Mutations in a nanobody against a Bacteriovoracales UspA domain-containing protein

The starting design is a 112-residue nanobody (VHH) that sits across helices and neighbouring strands of its target, a UspA domain-containing protein from Bacteriovoracales. None of these binders has been made or tested; all structures and binding effects are predictions.

Target sequence: MKKIVLFSQLEEESLNQLKKIGTHMNVADFEFHLVHCHKIQVYMNELSLYSYPSEEQFEEMKKATDNILKQFANEMGLKHFHVHSFLDSDPKDRCSTFLEDIDANLCVVATRGKKGLDGVFESSFANHMNKYAPCDVLALRPAK

Starting design: EVQLVESGGGLVQAGGSLRLSCVASGIDLSSRYTAWYRQPPGNERDWVATILGKYIDYADSVKGRFTVSRDNAKNTLYLQMNSLEPEDTATYYCWDYYDQIWGQGTLVTVSS

Structure prediction before any mutation:
């Protein structure tokens, strides 16, 4: 069974764009992997450097994120799926490594389609996958 | 500039109810991954509930007692807290994932 990875930005519009995968394929024929990689945030105060989230904070974030992705997968009618939440200082690289680890056949990215800072940011992830992903890439665009 | 402002905290007897509000400006909450956190006195912030569009999740300690909701016309996130216990005493914060913005917090004190 071919493996398809759906990269989520944890934003409602991008999740709605991912739902469009059903117009391009029969979702019952594939094994889906829904992925979000949380970025390690580094803060500095006057006396110290610290990072967020801590291991305990991430476990709660992972539980909440996994449940949202499961709700989303069920709404899409996916028959064979797994959810994955990661924490890394370089989410793009971590996501590429995941594609290699599972021998993914296709990864799917969604864009918000709006111009501006948000649009540029999402294009950066899609551009990275187009250049460096070890599998085919499908970029979904917002509806007009 | 993105800003989150919480309100609705106060003193309440155990078993009572409160409704917290988080008013956002500079972002549209309807599309955002946002959450309620709380910080008990002398402790770290704990996750309470998360909302992303229609998808909602709760910490086990508050399931069945707390309800998150959103009024998109007012760009406001709510936390309805019922059957309050002294252990719910904390400063409550709303939080936006993408901009990593916290509100200033609103204090809830539950007396036994």
């Amino acid at each position: 069974m071919k493996k398809i990875v759906l990269f989520s930005q944890l934003e409602e519009e991008s999740l709605n764009q991912l739902k469009k995968i059903g117009t391009h394929m029969n979702v019952a024929d594939f094994e889906f992997h829904l992925v979000h990689c949380h970025k390690i945030q580094v803060y500095m105060n006057e006396l110290s450097l610290y990072s967020y989230p801590s291991e305990e904070q991430f476990e709660e974030m992972k539980k909440a994120t996994d449940n949202i992705l499961k709700q989303f997968a069920n709404e899409m009618g996916l028959k064979h799926f797994h959810v994955h939440s990661f924490l890394d200082s370089d989410p793009k690289d971590r996501c590429s490594t995941f594609l290699e680890d599972i021998d993914a056949n296709l990864c799917v990215v969604a864009t918000r389609g709006k111009k501006g800072l948000d649009g540029v940011f999402e294009s950066s992830f899609a551009n990275h996958m187009n250049k460096y992903a070890p599998c085919d890439v499908l970029a979904l665009r917002p509806a007009k | 500039e993105v800003q989150l402002v919480e309100s609705g905290g106060g003193l309440v007897q155990a078993g009572g109810s409160l409704r917290l509000s988080c008013v956002a400006s500079g972002i549209d909450l309807s599309s955002r991954y946002t959450a309620w956190y709380r910080q008990p006195p002398g402790n770290e912030r704990d996750w309470v509930a998360t909302i992303l569009g229609k998808y909602i999740d709760y910490a086990d300690s508050v399931k069945g007692r707390f309800t998150v909701s959103r009024d998109n016309a007012k760009n406001t996130l709510y936390l309805q807290m019922n059957s309050l216990e002294p252990e719910d005493t904390a400063t409550y914060y709303c939080w936006d994932y993408y901009d990593q913005i916290w509100g200033q917090g609103t204090l809830v004190t539950v007396s036994s």

Numbering runs sequentially along each chain, without an antibody scheme. In the binder's CDR1, Ser31 makes a backbone hydrogen bond with target Glu12, and Tyr33 lies among target Leu10, Thr65 and Ile68. CDR2 covers the helical surface: Leu52 and Tyr55 both touch target Leu15 and Ile68, Lys54 pairs with target Glu75, and Asp57 hydrogen-bonds to target Asn67. In CDR3, Tyr97 meets target His36 and His38, Tyr98 rests on target Glu11, and Gln100 touches target Gln41. Framework Trp47 leans on target Glu60 and Ala64. All mutations are in the binder, and each mutant is built on and compared with the best design so far.

1. If Tyr33Trp and Tyr55Met are applied together, binding is predicted to go down sharply. Tyr33 had hydrogen-bonded to target Thr65, while Tyr55 lay against target Leu15, Ile68, Gln71 and Phe72 and hydrogen-bonded to Glu75. Neither replacement has a hydroxyl, and both change the shape of the side chain. The mutant cannot be placed reliably on the target, so its contacts are unknown, and neither mutation can be singled out. The starting design stays.

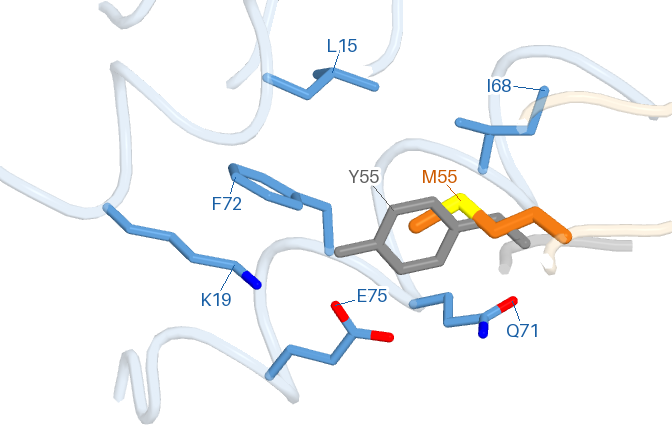
Tyr55Met near target Leu15, Ile68, Phe72 and Glu75, with the old side chain in gray, the new one in orange and target residues in blue. The close-ups each come from a single predicted structure, whose polar contacts are dashed; the description keeps to bonds found in a majority of the models.

2. For Gln100Asp, predicted binding persists about unchanged relative to the starting design. The glutamine had touched target Gln41; the aspartate instead hydrogen-bonds to target Tyr43 and rests against Tyr52. This looks like an even exchange of contacts, and the mutation is not kept.

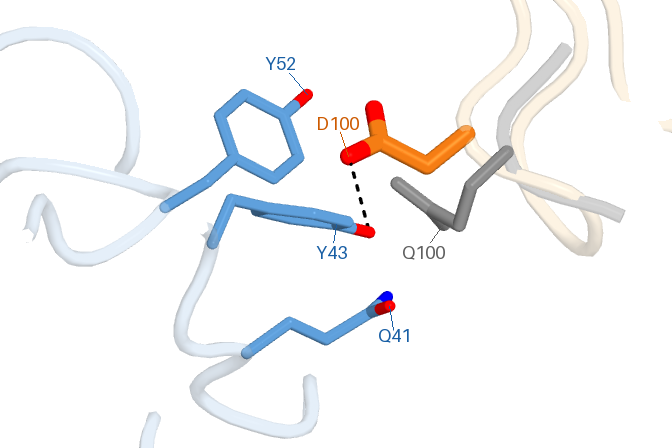
Gln100Asp with target Gln41, Tyr43 and Tyr52.

3. Tyr98Lys appears beneficial to predicted binding. The tyrosine had simply leaned on target Glu11, whereas lysine keeps that contact and adds a salt bridge to it. The charge pairing probably outweighs the nearness of target Arg112, which is also positive. Elsewhere, binder Lys54 settles against target Glu75 and binder Tyr33 loses touch with target Ile68. This mutant becomes the best design so far.

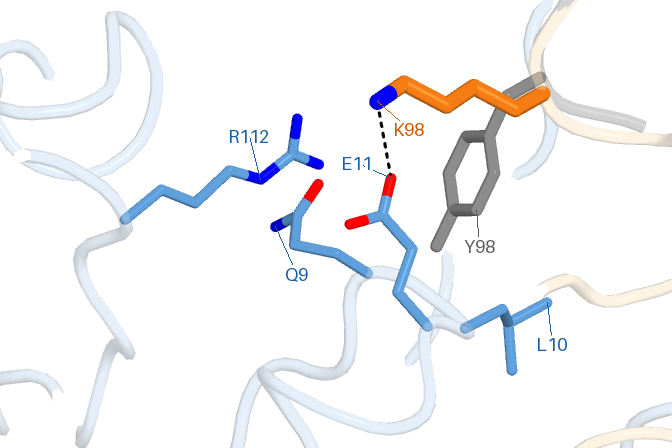
Tyr98Lys with target Leu10, Glu11 and Arg112.

4. If Tyr55Leu and Gln100Val are introduced, binding is expected to go down. Leu55 reaches only target Ile68, giving up the tyrosine's contacts with Leu15, Gln71, Phe72 and Glu75. Val100 keeps target Gln41 and adds Tyr52, while binder Leu52 loses target Glu12. The reduced coverage at position 55 is a plausible cause, though this pair alone cannot establish it. Both mutations are dropped.

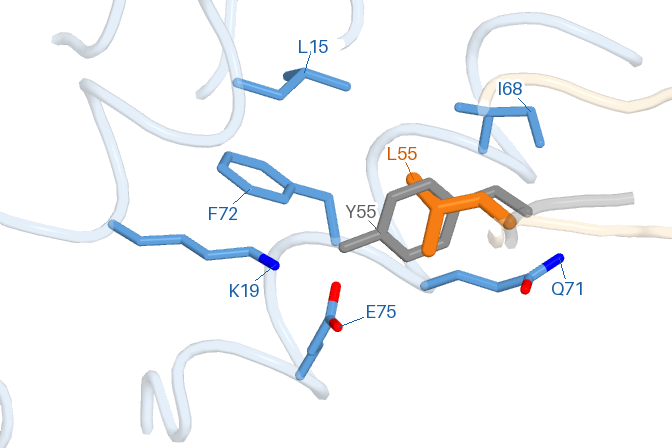
Tyr55Leu with target Leu15, Ile68, Gln71, Phe72 and Glu75.

5. For Tyr55Leu alone, modelled binding deteriorates relative to the best design so far. Leucine touches target Ile68 and Gln71 but misses Leu15 and Phe72, and it cannot hydrogen-bond to Glu75. This mutation is thus enough to cause a loss without any change at position 100. The site seems to need the reach and polar tip of tyrosine as well as its hydrophobic surface, and Tyr55 stays.

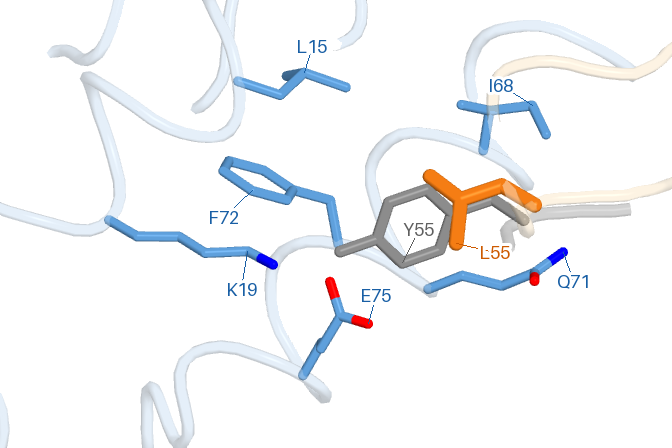
Tyr55Leu as a single mutation, beside target Leu15, Ile68, Gln71 and Phe72.

6. Tyr33Phe appears detrimental to computed binding. The ring still lies on target Leu10 and now meets Ile68, and binder Trp95 gains contact with target Met61, but the hydrogen bond to target Thr65 is gone. Since the mutation removes only a hydroxyl, that bond is probably worth more than the added nonpolar contact. Tyr33 is retained.

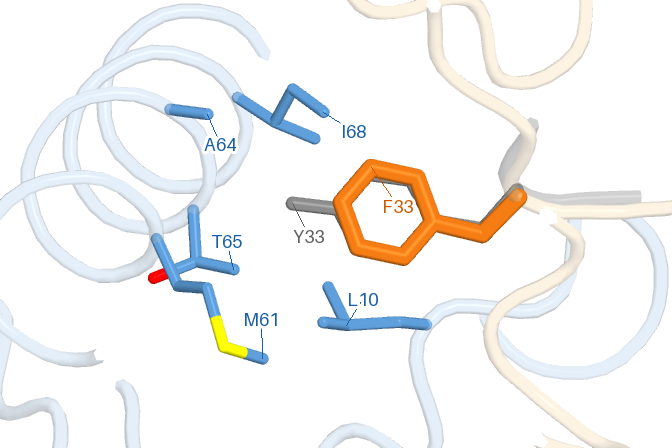
Tyr33Phe with target Leu10, Thr65 and Ile68.

7. If the binder takes Tyr55Asn and Tyr97Thr, predicted binding falls steeply. Tyr55 had spanned the target's helical patch, and Tyr97 had touched target Leu10 while hydrogen-bonding to His36 and His38. Both replacements are polar but much shorter, so they may fall short of those partners. No dependable bound structure emerges to check this, and the pair is discarded.

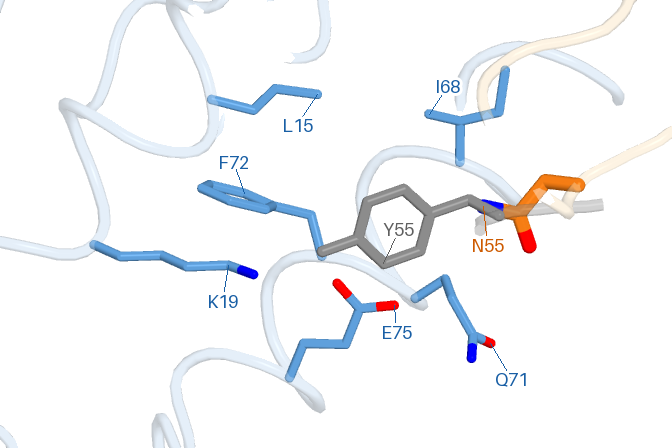
Tyr55Asn with target Leu15, Ile68, Phe72 and Glu75.

8. With Gly53Asp and Tyr55Ile, expected binding deteriorates greatly against the best design so far. Gly53 had only grazed target Glu12, and an aspartate there could bring two negative charges together. Isoleucine removes the ring at position 55 and its hydrogen bond to target Glu75. Either could hurt, but the mutant's position on the target is too uncertain to tell. Neither is kept.

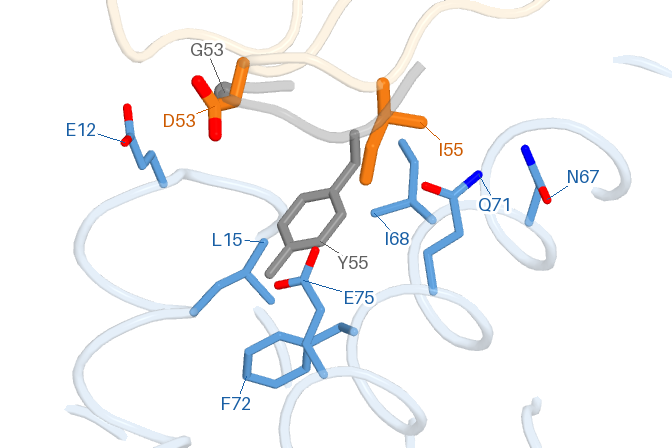
Tyr55Ile and Gly53Asp with target Glu12, Leu15, Ile68 and Glu75.

9. Tyr33Phe with Gln100Met appears strongly detrimental to predicted binding. Phe33 again trades the hydrogen bond to target Thr65 for contact with Ile68, while Met100 touches target Gln41 as the glutamine did. Binder Asp57 also loses its hydrogen bond to target Asn67. That may contribute, but the contacts at position 100 do not explain why the drop exceeds that of Tyr33Phe alone. The mutant is set aside.

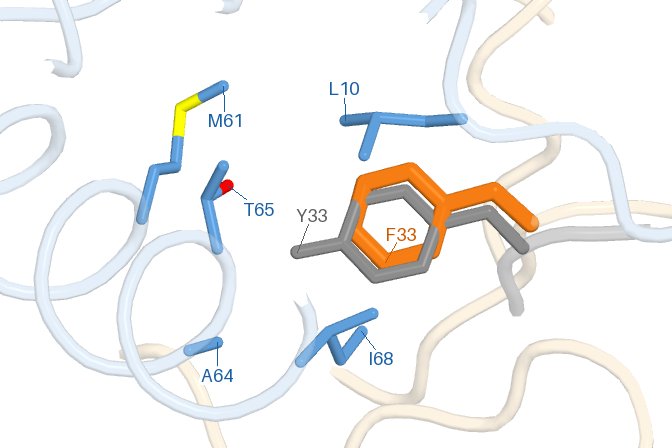
Tyr33Phe with target Leu10, Met61, Thr65 and Ile68.

10. If Tyr97Trp is applied, binding is computed to go down sharply. Tyrosine had fitted against target Leu10, His36 and His38, hydrogen-bonding to the histidines. Tryptophan touches only His36 and makes neither bond. Its broad, rigid indole probably cannot settle into this site with its donor group aligned, and the mutation is rejected.

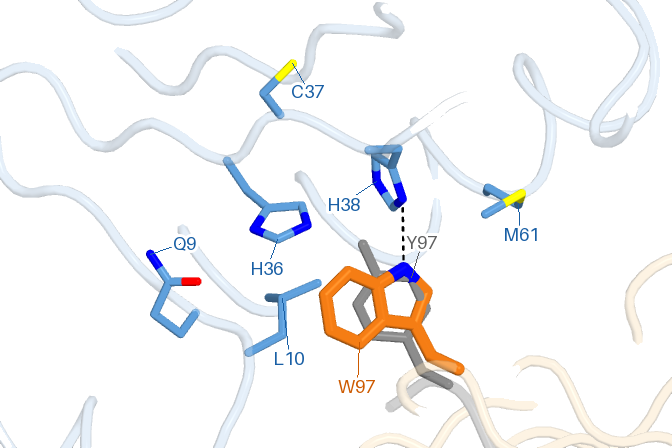
Tyr97Trp with target Leu10, His36 and His38.

11. For Lys54Tyr with Tyr97Leu, predicted binding deteriorates severely. The first mutation removes the charge behind the salt bridge to target Glu75, and the second leaves a side chain unable to hydrogen-bond to target His36 or His38. With no trustworthy placement for the mutant and both changes made at once, their effects cannot be separated. The best design so far still carries only Tyr98Lys.

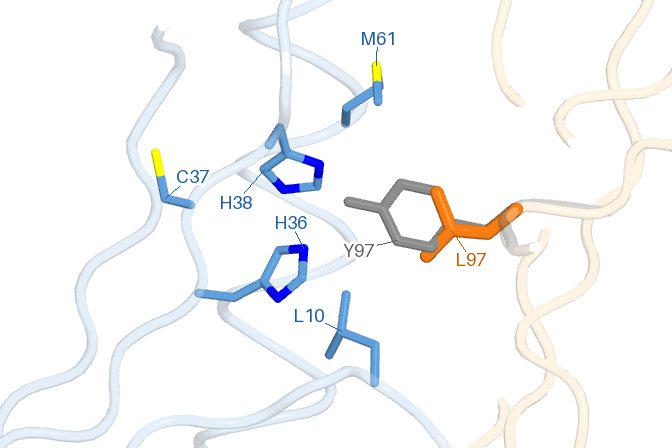
Tyr97Leu, overlaid on the earlier design's pose, with target Leu10, His36 and His38.

12. Tyr33Phe with Tyr97Pro appears highly detrimental to modelled binding. Phe33 lies against target Leu10, Ala64, Thr65 and Ile68 and gains a backbone hydrogen bond with Leu10, but lacks the hydroxyl bond to Thr65. Pro97 merely brushes target His38, leaving the tyrosine's site largely vacant. The new contacts, including a hydrogen bond from binder Gln100 to the backbone of target Lys39, apparently cannot compensate. Both mutations are dropped.

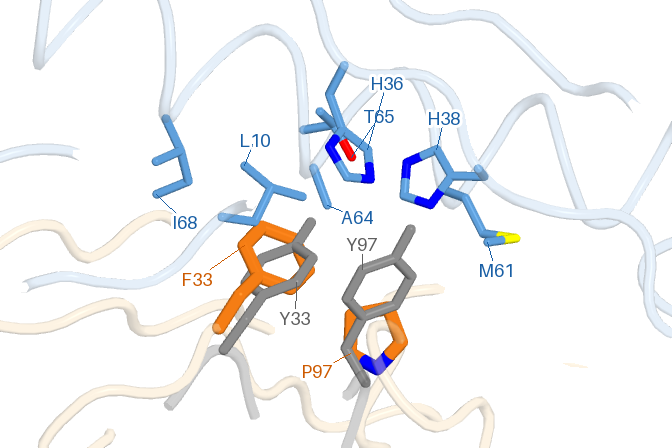
Tyr33Phe and Tyr97Pro with target Leu10, His36, His38 and Thr65.

13. If Ser30Tyr and Tyr33Phe are combined, binding is predicted to go down. Ser30 had scarcely reached target Glu12, and the larger tyrosine finds no stable partner. Phe33 again lacks the bond to target Thr65, and binder Ser31 loses its backbone hydrogen bond with target Glu12. The outcome resembles that of Tyr33Phe alone, with no sign of help from position 30, and neither mutation carries forward.

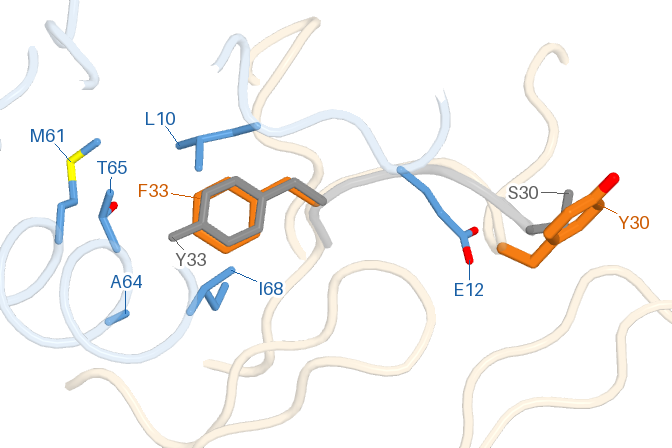
Tyr33Phe and Ser30Tyr with target Leu10, Glu12, Thr65 and Ile68.

14. With Tyr33Phe and Gln100Lys, computed binding deteriorates relative to the best design so far. Lys100 gives up target Gln41 without finding another lasting contact, and binder Lys98 sits less snugly on target Glu11. Phe33 touches target Leu10 and Ile68, and its missing bond to Thr65 could account for the decline by itself. This pair is also left out.

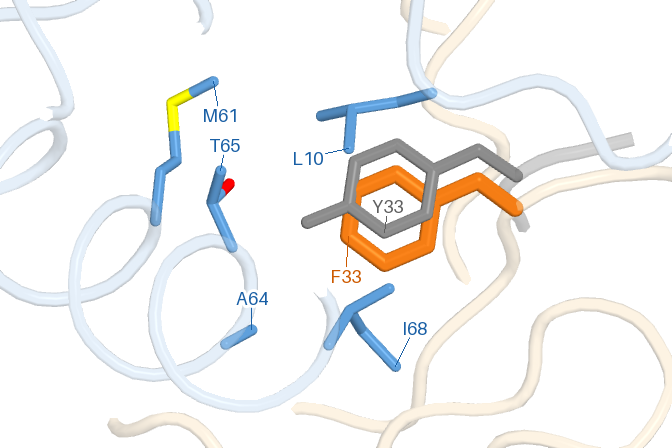
Tyr33Phe with target Leu10, Ala64, Thr65 and Ile68.

15. Tyr55Asp appears very detrimental to predicted binding. A short, charged side chain replaces the ring that covered target Leu15, Ile68 and Phe72. A carboxylate would be costly to bury there and could repel target Glu75, the tyrosine's hydrogen-bond partner. This is an inference from chemistry, since the mutant yields no reliable complex. Tyr55 remains.

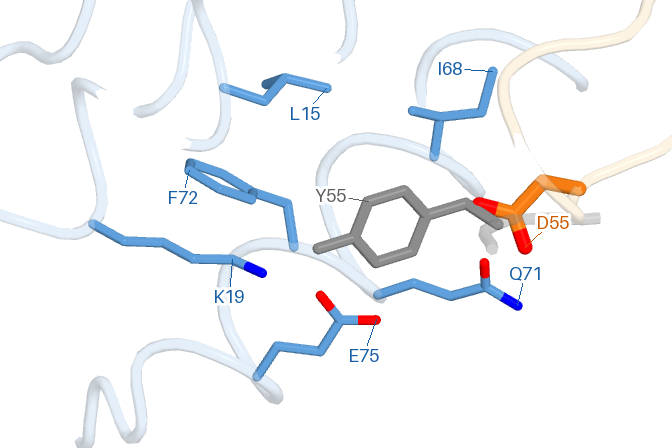
Tyr55Asp with target Leu15, Ile68, Phe72 and Glu75.

16. If Asp57Thr and Gln100Asp are applied, binding is expected to go up. Asp57 had contacted only target Asn67; threonine preserves that hydrogen bond and also meets Ala64 and Ile68, a nonpolar surface suited to its methyl group. Asp100 leaves target Gln41 to touch and hydrogen-bond to Tyr52, and binder Thr50 gains target Ala64. Gln100Asp made little difference in the starting design, which points toward Asp57Thr, although that mutation is not tried alone. Both join Tyr98Lys in the best design so far.

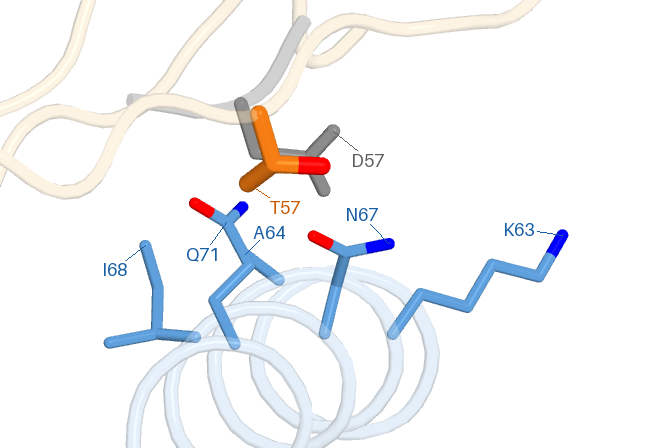
Asp57Thr with target Ala64, Asn67 and Ile68.

17. For Ser31Gly with Tyr97Lys, predicted binding improves relative to the best design so far. Gly31 retains the backbone hydrogen bond with target Glu12, which needs no side chain. Lys97 still lies along target Leu10, His36 and His38 and hydrogen-bonds to His36, though the bond to His38 and the contact with Met61 are lost. A slender, flexible chain ending in a donor may fit where tryptophan could not. Elsewhere, binder Lys98 regains close contact with target Glu11 and binder Trp102 replaces Asp100 against target Tyr52. The contacts do not clearly explain the gain or assign it to either mutation. Both are carried forward.

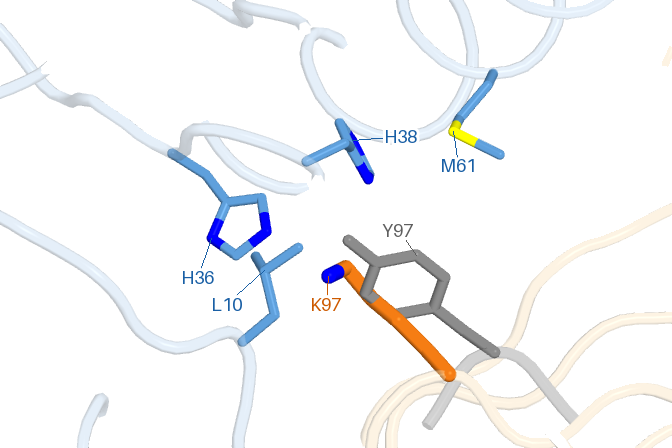
Tyr97Lys with target Leu10, His36, His38 and Met61.

18. Leu52Pro with Tyr55Asp appears severely detrimental to computed binding. Leu52 had nestled among target Leu10, Glu11, Glu12, Leu15 and Ile68, next to the patch covered by binder Tyr55. Proline could shrink that contact and distort CDR2, but no credible bound arrangement is found. Tyr55Asp already caused a large loss alone, so the proline's share is unknown. Neither is adopted.

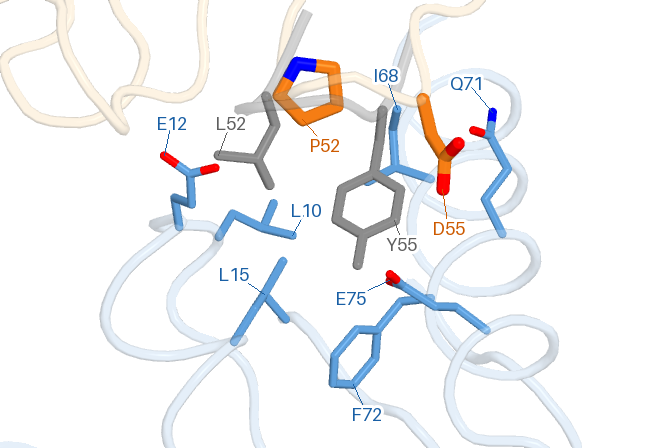
Tyr55Asp and Leu52Pro, overlaid on the earlier design's pose, with target Leu10, Leu15, Ile68 and Glu75.

The best design overall is mutant 17, carrying Ser31Gly, Asp57Thr, Tyr97Lys, Tyr98Lys and Gln100Asp. It is predicted to bind far better than the starting design, and its interface is modelled with confidence.

Final design: EVQLVESGGGLVQAGGSLRLSCVASGIDLSGRYTAWYRQPPGNERDWVATILGKYITYADSVKGRFTVSRDNAKNTLYLQMNSLEPEDTATYYCWDKKDDIWGQGTLVTVSS

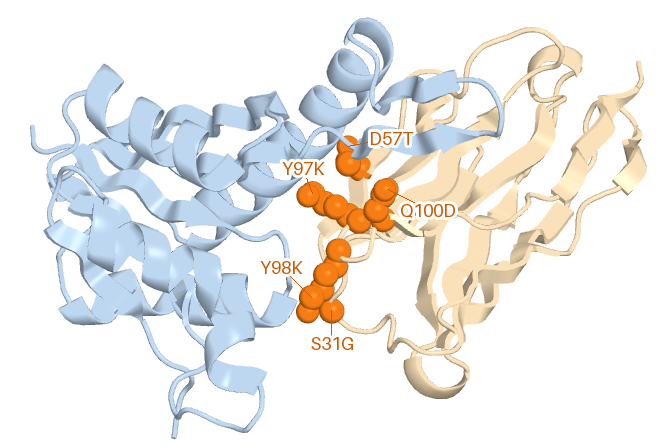
The whole final complex, with the target in pale blue, the binder in pale orange and side chains that differ from the start as orange spheres.

Against this target, the predictions favor tyrosines at binder positions 55 and 33. Tyr55 covers target Leu15, Ile68 and Phe72 while hydrogen-bonding to Glu75, and Tyr33 lies on target Leu10 with its hydroxyl at Thr65. Every mutant that replaces either fares worse. Binder Leu52, Trp47 and Lys54 keep their main contacts in the final design, though their individual contributions are not isolated.

In CDR3, the predictions favor a positive charge at position 98, facing target Glu11, and a long side chain with a hydrogen-bond donor at 97, tyrosine or lysine, reaching target His36. Threonine at binder position 57 suits the mixed surface around target Asn67, while Asp100 and Gly31 are at least tolerated; the gains involving these residues and Lys97 all come from paired mutations. The predictions argue against leucine or aspartate at 55, removing the hydroxyl at 33, and tryptophan at 97. Short or nonpolar residues at 97 also look unfavorable, though they appear only alongside other mutations.